Biochemist: The target is the thiamine biosynthesis protein ThiS from Porphyromonas: MEITLNRERIEIPENSSLETILKEHGWENGHVAVAINKTIIKRTAWAETIIRPGDDILIIGAVRGG

The starting binder is a nanobody, numbered sequentially along its chain: QVQLVESGGGLVQAGGSLRLSCTASGRTSSIASMAWFRQAPGKERDRVSAIILKYDVTWYHDSVKGRFTISRDNAKNTVYLQMNSLKPEDTAVYYCAASEENDMEESTDADYWGQGTQVTVSS

Predicted starting complex, target first:
């Protein structure tokens, strides 16, 4: 299925969790905030959050501009 | 230095609505995120909602989700908190806050604070 990650369109397996996508791209342990469709998803909810087709995912660093 | 000025507080009956405004002045280009906090008498100050300005990404405390909306003016050094379906437990002093870093879900502090505006919800 197709999604957007940091403004790039990518293909991921169906029923992928947010945690899985973050692990594969190296963000699992980063000091980051993660938003889906402009809403912050708590770190404690990453594993239970299932990505849907067309989701817009932003990974935002703790420092400004990051 | 950044100054924050809140307005829009007041007395309202339960079920009613209020819109808070916060205007920033001074070195506003240094601000990465803005937030609303609230503090009821005898309680710790709690984070209510926040916005990361560069991305227009928002966060809400679970107790206000679906009732409160944070937004900003496009021309802007101003953020708003639209508060709908108000309950007596929403009674508190509401503070505008700003940070030079992106607001993280666990943030309990900020770099700049406004003076606070009282919101009182009567039953």
């Amino acid at each position: 299925m197709e999604i957007t990650l940091n403004r790039e369109r990518i293909e991921i397996p169906e029923n992928s969790s947010l945690e899985t996508i973050l692990k594969e791209h190296g963000w699992e342990n980063g000091h980051v905030a993660v938003a889906i469709n402009k809403t912050i998803i708590k770190r404690t909810a990453w594993a239970e959050t299932i990505i849907r087709p067309g989701d817009d995912i932003l990974i935002i660093g703790a420092v400004r501009g990051g | 230095q950044v100054q924050l000025v809140e307005s829009g507080g007041g007395l309202v009956q339960a079920g009613g609505s209020l819109r808070l405004s916060c205007t920033a002045s001074g070195r506003t280009s240094s601000i990465a995120s803005m937030a609303w906090f609230r503090q009821a008498p005898g309680k710790e100050r709690d984070r209510v909602s926040a916005i990361i300005l560069k991305y227009d990404v928002t966060w809400y405390h679970d107790s206000v989700k679906g009732r409160f909306t944070i937004s900003r003016d496009n021309a802007k050094n101003t953020v708003y908190l639209q508060m709908n379906s108000l309950k007596p437990e929403d009674t508190a002093v509401y503070y505008c806050a700003a940070s030079e870093e992106n607001d993280m879900e666990e943030s309990t502090d900020a770099d700049y604070w406004g003076q606070g505006t009282q919101v009182t919800v009567s039953s």

How does it sit?

Structural biologist: All structures and binding changes here are computed, not measured. In the binder's CDR2, I52, Y55, V57 and W59 cover a largely hydrophobic patch of target A35, I40, L58 and I60, while T58 pairs its backbone with target K38 and I40. In CDR3, N102 and E105 hydrogen-bond to the backbone of target G61 and R43 respectively, and M104 lies against target H31, V32, A33 and A62. Framework D62 forms a salt bridge with target K42. Each step mutates the best binder so far, which we call the template.

Biochemist: I need a binder at least as good as the template. Does S30→E + V57→E clear that bar?

Structural biologist: No, it is predicted to fall short, with no reliable binding pose. Binder S30 has no lasting contact, but V57 nestles among target A35, K38, I40 and I60. Burying a charge there is probably costly.

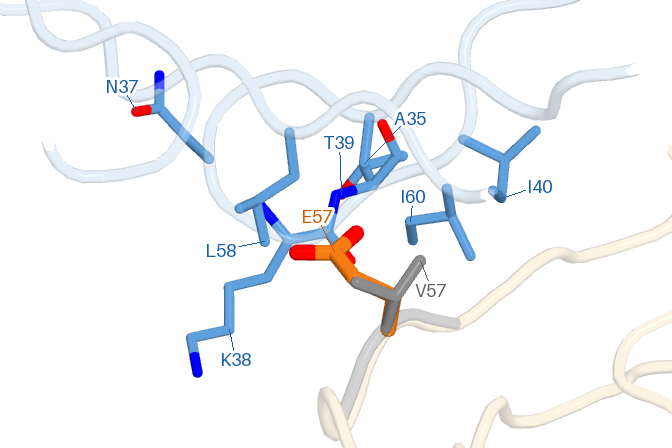
V57→E laid onto the template's pose near target A35, K38, I40 and I60, with the old side chain gray, the new one orange and target residues blue. Throughout, dashed lines are the polar contacts of just the one model drawn; the discussion ignores those that don't recur across predictions.

Biochemist: Tell me whether A32→L + S33→A + N102→H affects binding.

Structural biologist: It doesn't appear to in the prediction, so the template stays. Binder L32 gains contact with target V63, position 33 stays uninvolved, and H102 keeps asparagine's contacts with target I60 and G61. The pose shifts and the salt bridge to target K42 goes, so gains and losses may cancel.

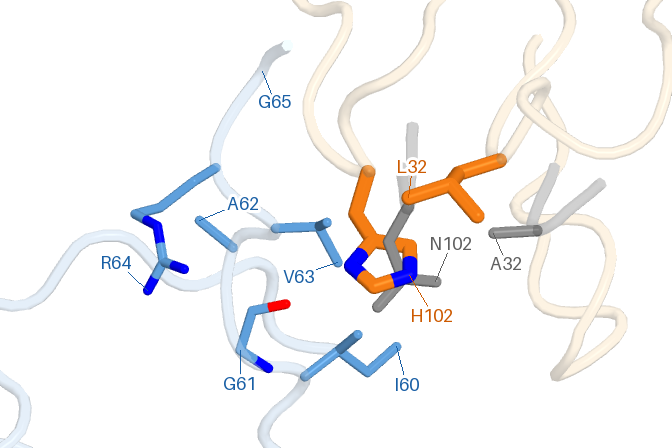
N102→H and A32→L beside target I60, G61 and V63.

Biochemist: Does T58→I + E105→N lose affinity?

Structural biologist: Yes, predicted affinity is lost, and no dependable pose emerges. Isoleucine may crowd the backbone pairing at binder position 58, or asparagine may be too short to replace E105 against target K42 and R43.

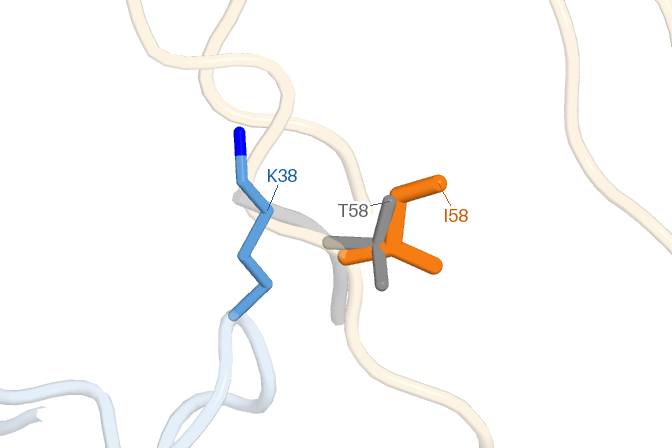
T58→I beside target K38.

Biochemist: Describe how S30→G + I31→L + N102→L binds compared with the template.

Structural biologist: It is predicted to bind much as the template does, and isn't kept. Binder positions 30 and 31 stay off the interface. L102 trades asparagine's contacts with target I60 and G61 for a backbone hydrogen bond to target V63, so the amide seems dispensable.

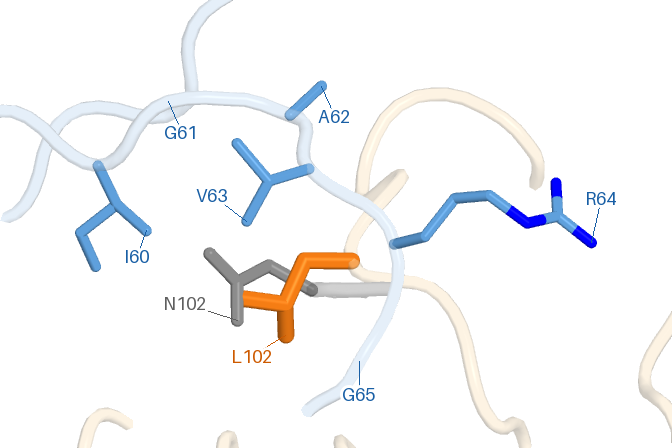
N102→L along target I60 to G65.

Biochemist: With S30→G + I52→V + D56→L, would the complex be more or less stable?

Structural biologist: Less stable, by prediction, with no convincing pose. Valine shortens binder I52, which rests on target I60, and leucine removes a negative charge near target K38. Either could matter.

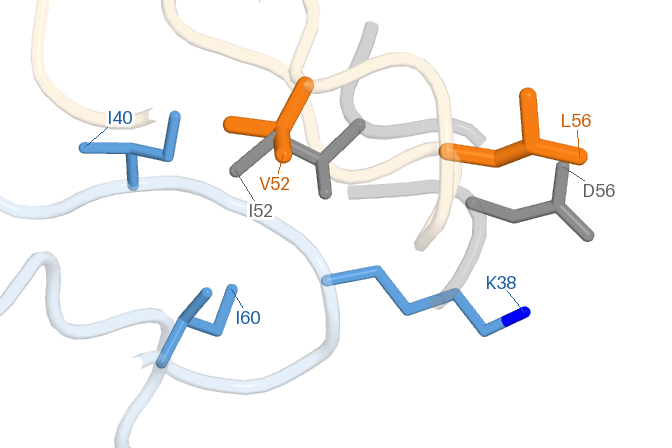
I52→V and D56→L near target K38, I40 and I60.

Biochemist: Is A32→V + T58→A + E106→L at least as good as the template?

Structural biologist: Yes, it is predicted to match the template, which stays. Binder V32 picks up target V63 and R64, while position 106 remains uninvolved. A58 keeps the backbone pairing with target K38 and I40, which evidently doesn't need threonine's hydroxyl.

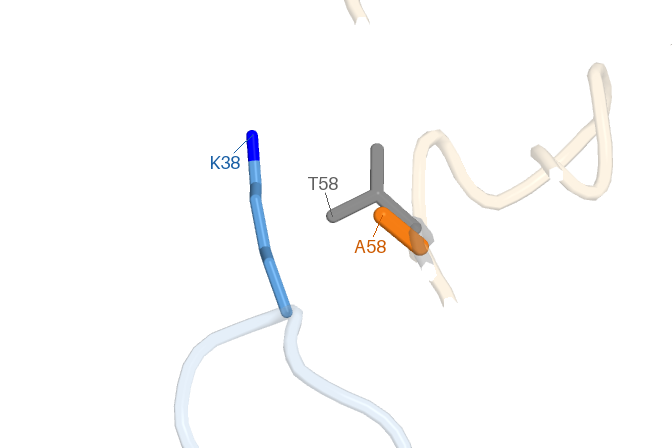
T58→A beside target K38.

Biochemist: Does D56→L + V57→P + T58→I affect binding?

Structural biologist: It seems to: predicted binding weakens, and the pose is uncertain. All three binder positions face target K38 or its neighbors. Proline restricts the backbone right beside the pairing, but the other mutations also appear in earlier losses, so it can't take sole blame.

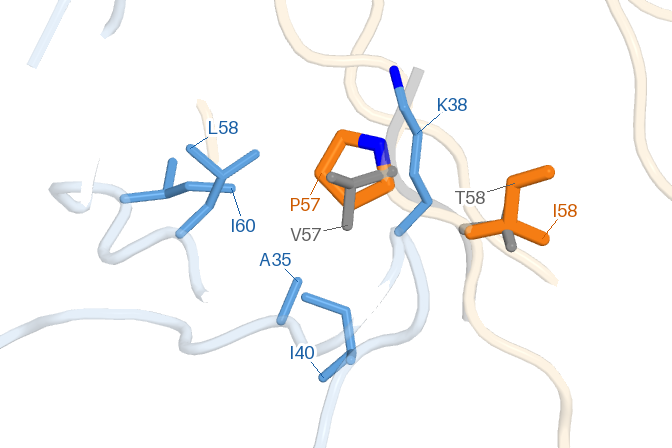
V57→P and T58→I laid onto the template's pose near target A35, K38 and I40.

Biochemist: Does Y55→L + V57→A lose affinity?

Structural biologist: No, it gains predicted affinity and becomes the template. Binder L55 keeps tyrosine's contacts with target L58 and I60, though not its backbone hydrogen bond to target K38. A57 touches only that lysine. Smaller side chains may let the loop settle differently: the pose shifts, binder I52 moves from target I60 to I40, and binder K54 reaches I60. Binder E100 gains a salt bridge with target R64, while the one to target K42 goes.

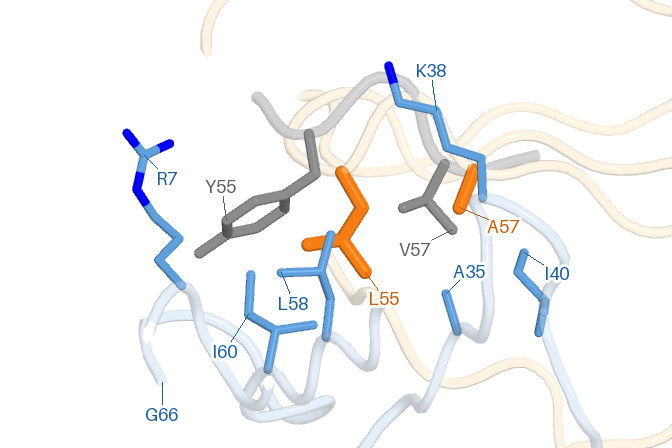
V57→A and Y55→L against target A35, K38, I40, L58 and I60.

Biochemist: How does A57→Y + T58→L bind compared with the template?

Structural biologist: Far more weakly, the prediction says, and without a credible pose. Binder A57 sits against target K38, beside the backbone pairing of T58. Enlarging both probably holds the chains apart.

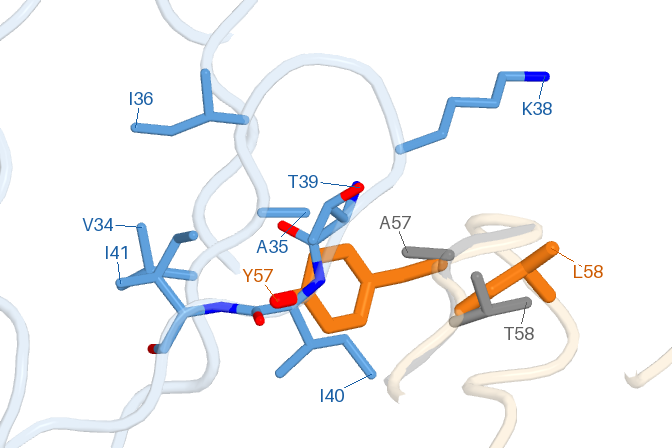
A57→Y and T58→L laid onto the template's pose along target V34 to I41.

Biochemist: Would K54→R + E101→V + M104→I make the complex more or less stable?

Structural biologist: More stable in the model, and this is the new template. Binder R54 still lies on target I60. V101 keeps contact with target R64 but drops V63, and I104 loses methionine's contact with target I40. Binder E100's salt bridge also disappears, so the contacts don't explain the gain.

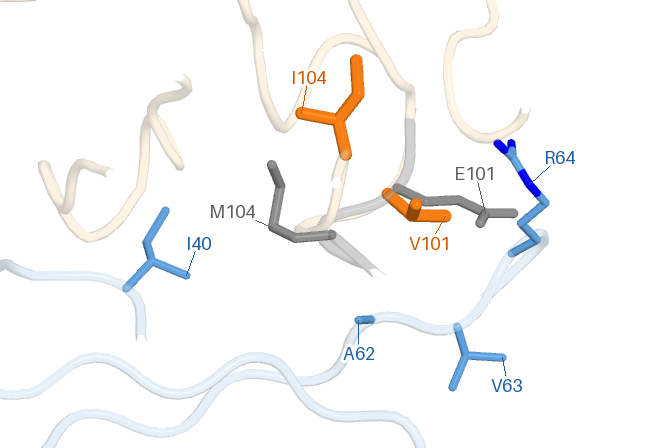
E101→V and M104→I near target I40, V63 and R64.

Biochemist: Does L55→I + T58→L + D103→Q at least match the template?

Structural biologist: No, it is predicted to fall far short. Binder I55 still covers target L58 and I60, position 58 keeps its backbone pairing, and Q103 touches target A33 where aspartate only grazed target A62. These contacts leave the loss unexplained.

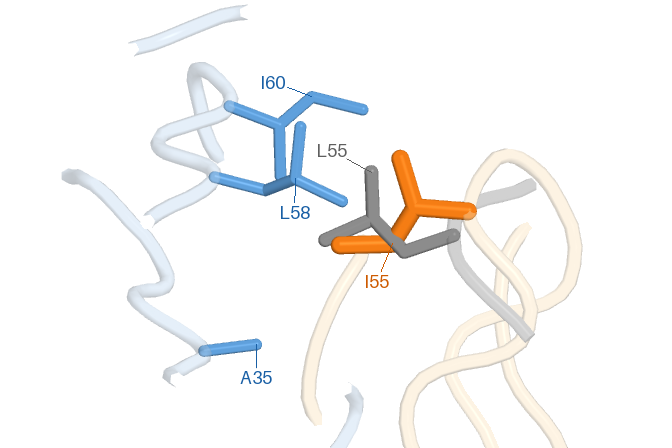
L55→I beside target A35, L58 and I60.

Biochemist: Tell me whether D56→R + S99→Q + T108→K affects binding.

Structural biologist: It seems to: predicted binding weakens sharply, leaving no trustworthy pose. Binder D56 borders target K38, and S99 and T108 border target R64. Adding positive charges beside those basic residues probably causes repulsion.

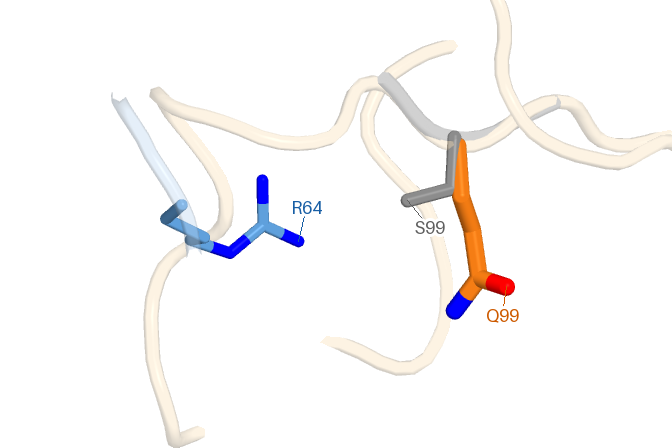
S99→Q laid onto the template's pose beside target R64.

Biochemist: Does L55→Y + A57→V + V101→E lose affinity?

Structural biologist: Yes, a great deal of predicted affinity is lost. These restore starting residues. Binder V57 regains target A35 and I40, and E101 forms a salt bridge with target R64. But position 55 loses its backbone hydrogen bond to target K38, which this template has, and binder R54 leaves target I60. The bulkier pair may seat CDR2 less well.

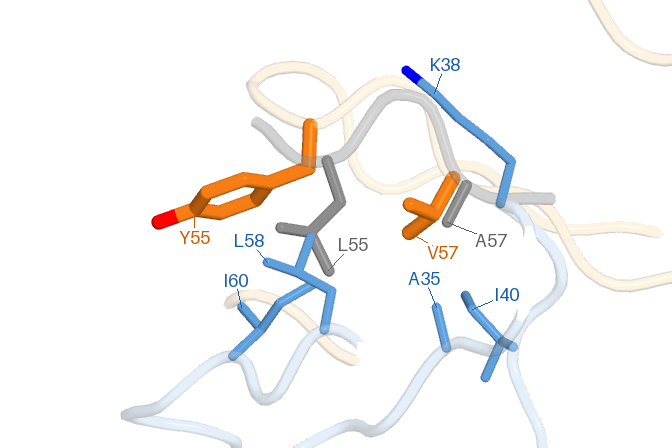
L55→Y and A57→V against target A35, K38, I40, L58 and I60.

Biochemist: Describe how A32→K + S99→Q + E105→L binds.

Structural biologist: It is predicted to bind more tightly than the template, and replaces it. Binder K32 reaches target G65, while Q99 and L105 give up faint contacts. Elsewhere, binder D56 forms a salt bridge with target K38, and binder E100 forms one with target R64 and bonds to target G65's backbone. Those gains may outweigh the hydrogen bonds lost by binder L55 and N102, though no single mutation can be credited.

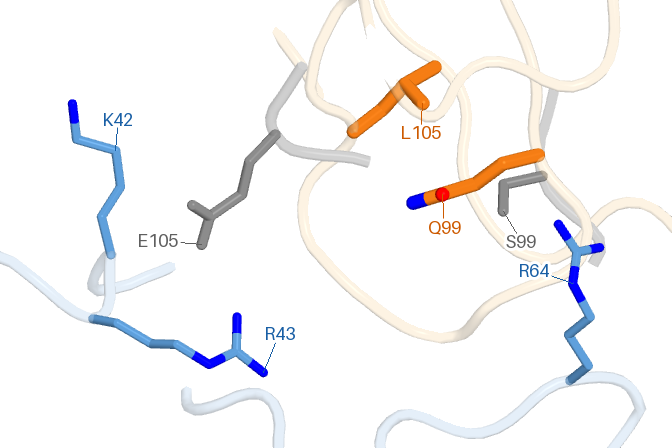
E105→L and S99→Q near target K42, R43 and R64.

Biochemist: With A50→Y + N102→W, is the complex more or less stable?

Structural biologist: Much less stable, as modelled, with no clear pose. Binder A50 just brushes target I40, and N102 rests on target I60. Histidine and leucine were tolerated at 102 in the starting design, so the trouble may be sheer bulk at either site.

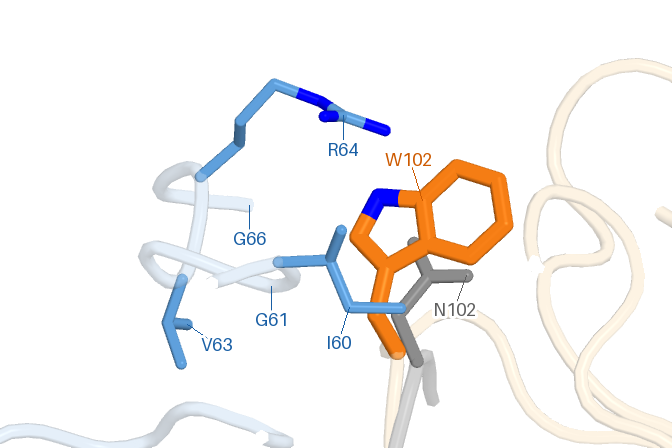
N102→W near target I60, G61, V63 and R64.

Biochemist: Can I51→Y + D103→G + D111→E equal the template?

Structural biologist: No, the prediction puts it far below. Binder Y51 loses a marginal contact with target I40, and E111 preserves the salt bridge to target R64. G103 gives up this template's salt bridge to target R43 and most of its contact with target A62, a plausible cost.

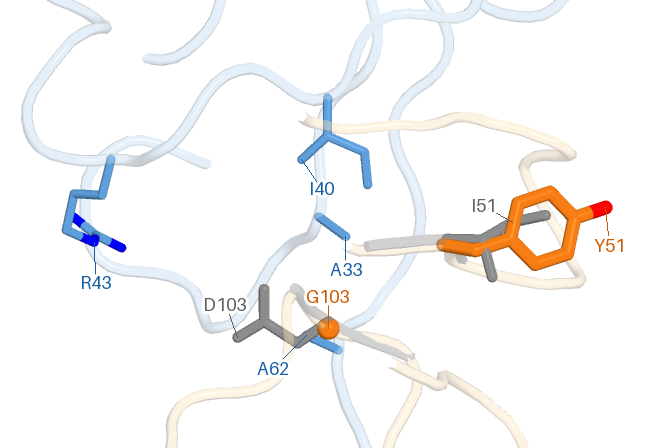
D103→G and I51→Y near target A33, I40, R43 and A62.

Biochemist: Does R54→G + D56→E + D103→S affect binding?

Structural biologist: It seems to: computed binding weakens greatly, and no reliable pose remains. Glycine removes the binder side chain lying on target I60, serine removes the charge facing target R43, and glutamate lengthens the partner of target K38. Any of these could contribute.

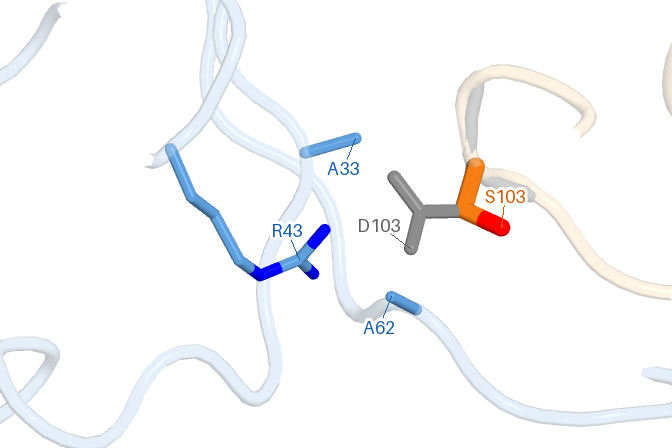
D103→S laid onto the template's pose near target A33, R43 and A62.

Biochemist: Does T58→W + V101→Q lose affinity?

Structural biologist: Yes, the predicted loss is large. Binder W58 keeps the backbone pairing and adds contact with target K38. Q101 hydrogen-bonds to target A62's backbone but loses valine's contact with target V63. The contacts offer no clear cause, though every enlargement at 58 accompanies a loss.

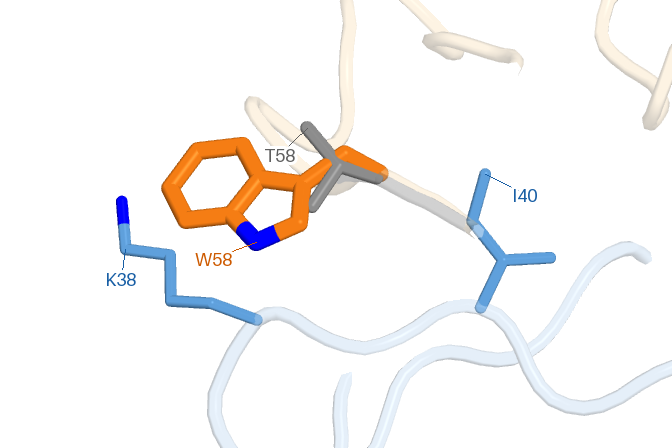
T58→W beside target K38 and I40.

Biochemist: Which design comes out best?

Structural biologist: The one carrying A32→K + K54→R + Y55→L + V57→A + S99→Q + E101→V + M104→I + E105→L. It is predicted to bind far better than the start, with a confidently modelled interface: QVQLVESGGGLVQAGGSLRLSCTASGRTSSIKSMAWFRQAPGKERDRVSAIILRLDATWYHDSVKGRFTISRDNAKNTVYLQMNSLKPEDTAVYYCAAQEVNDILESTDADYWGQGTQVTVSS

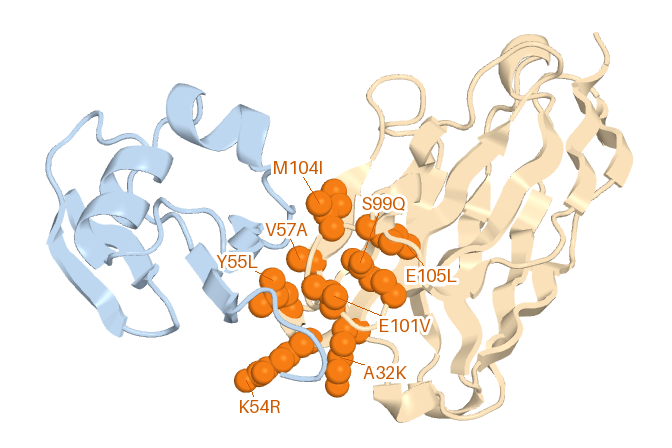
The final complex, with the target pale blue, the binder pale orange and side chains that differ from the start as orange spheres.

Biochemist: So what does this target want from a binder?

Structural biologist: The predictions favor a compact CDR2 whose backbone pairs with target K38 and I40, with alanine at binder position 57 and threonine or alanine at 58. Around that, they favor hydrophobic cover: binder L55 on target L58 and I60, I52 and W59 on target I40, and the long R54 side chain on I60. In CDR3, binder N102 adds to the cover of I60, V101 lies along target A62 to R64, and I104 settles on target I40 and K42 in the final model.

They also favor acidic partners for the target's basic residues: binder D56 for K38, D103 for R43, and E100 and D111 for R64. Binder R47 remains near target K42, a possible repulsion.

They disfavor bulk, charge or proline at binder 57, larger residues at 58, replacing D56 or D103, and large aromatics at 50 or 102. Since the mutations always come in groups, these preferences are inferences about individual positions.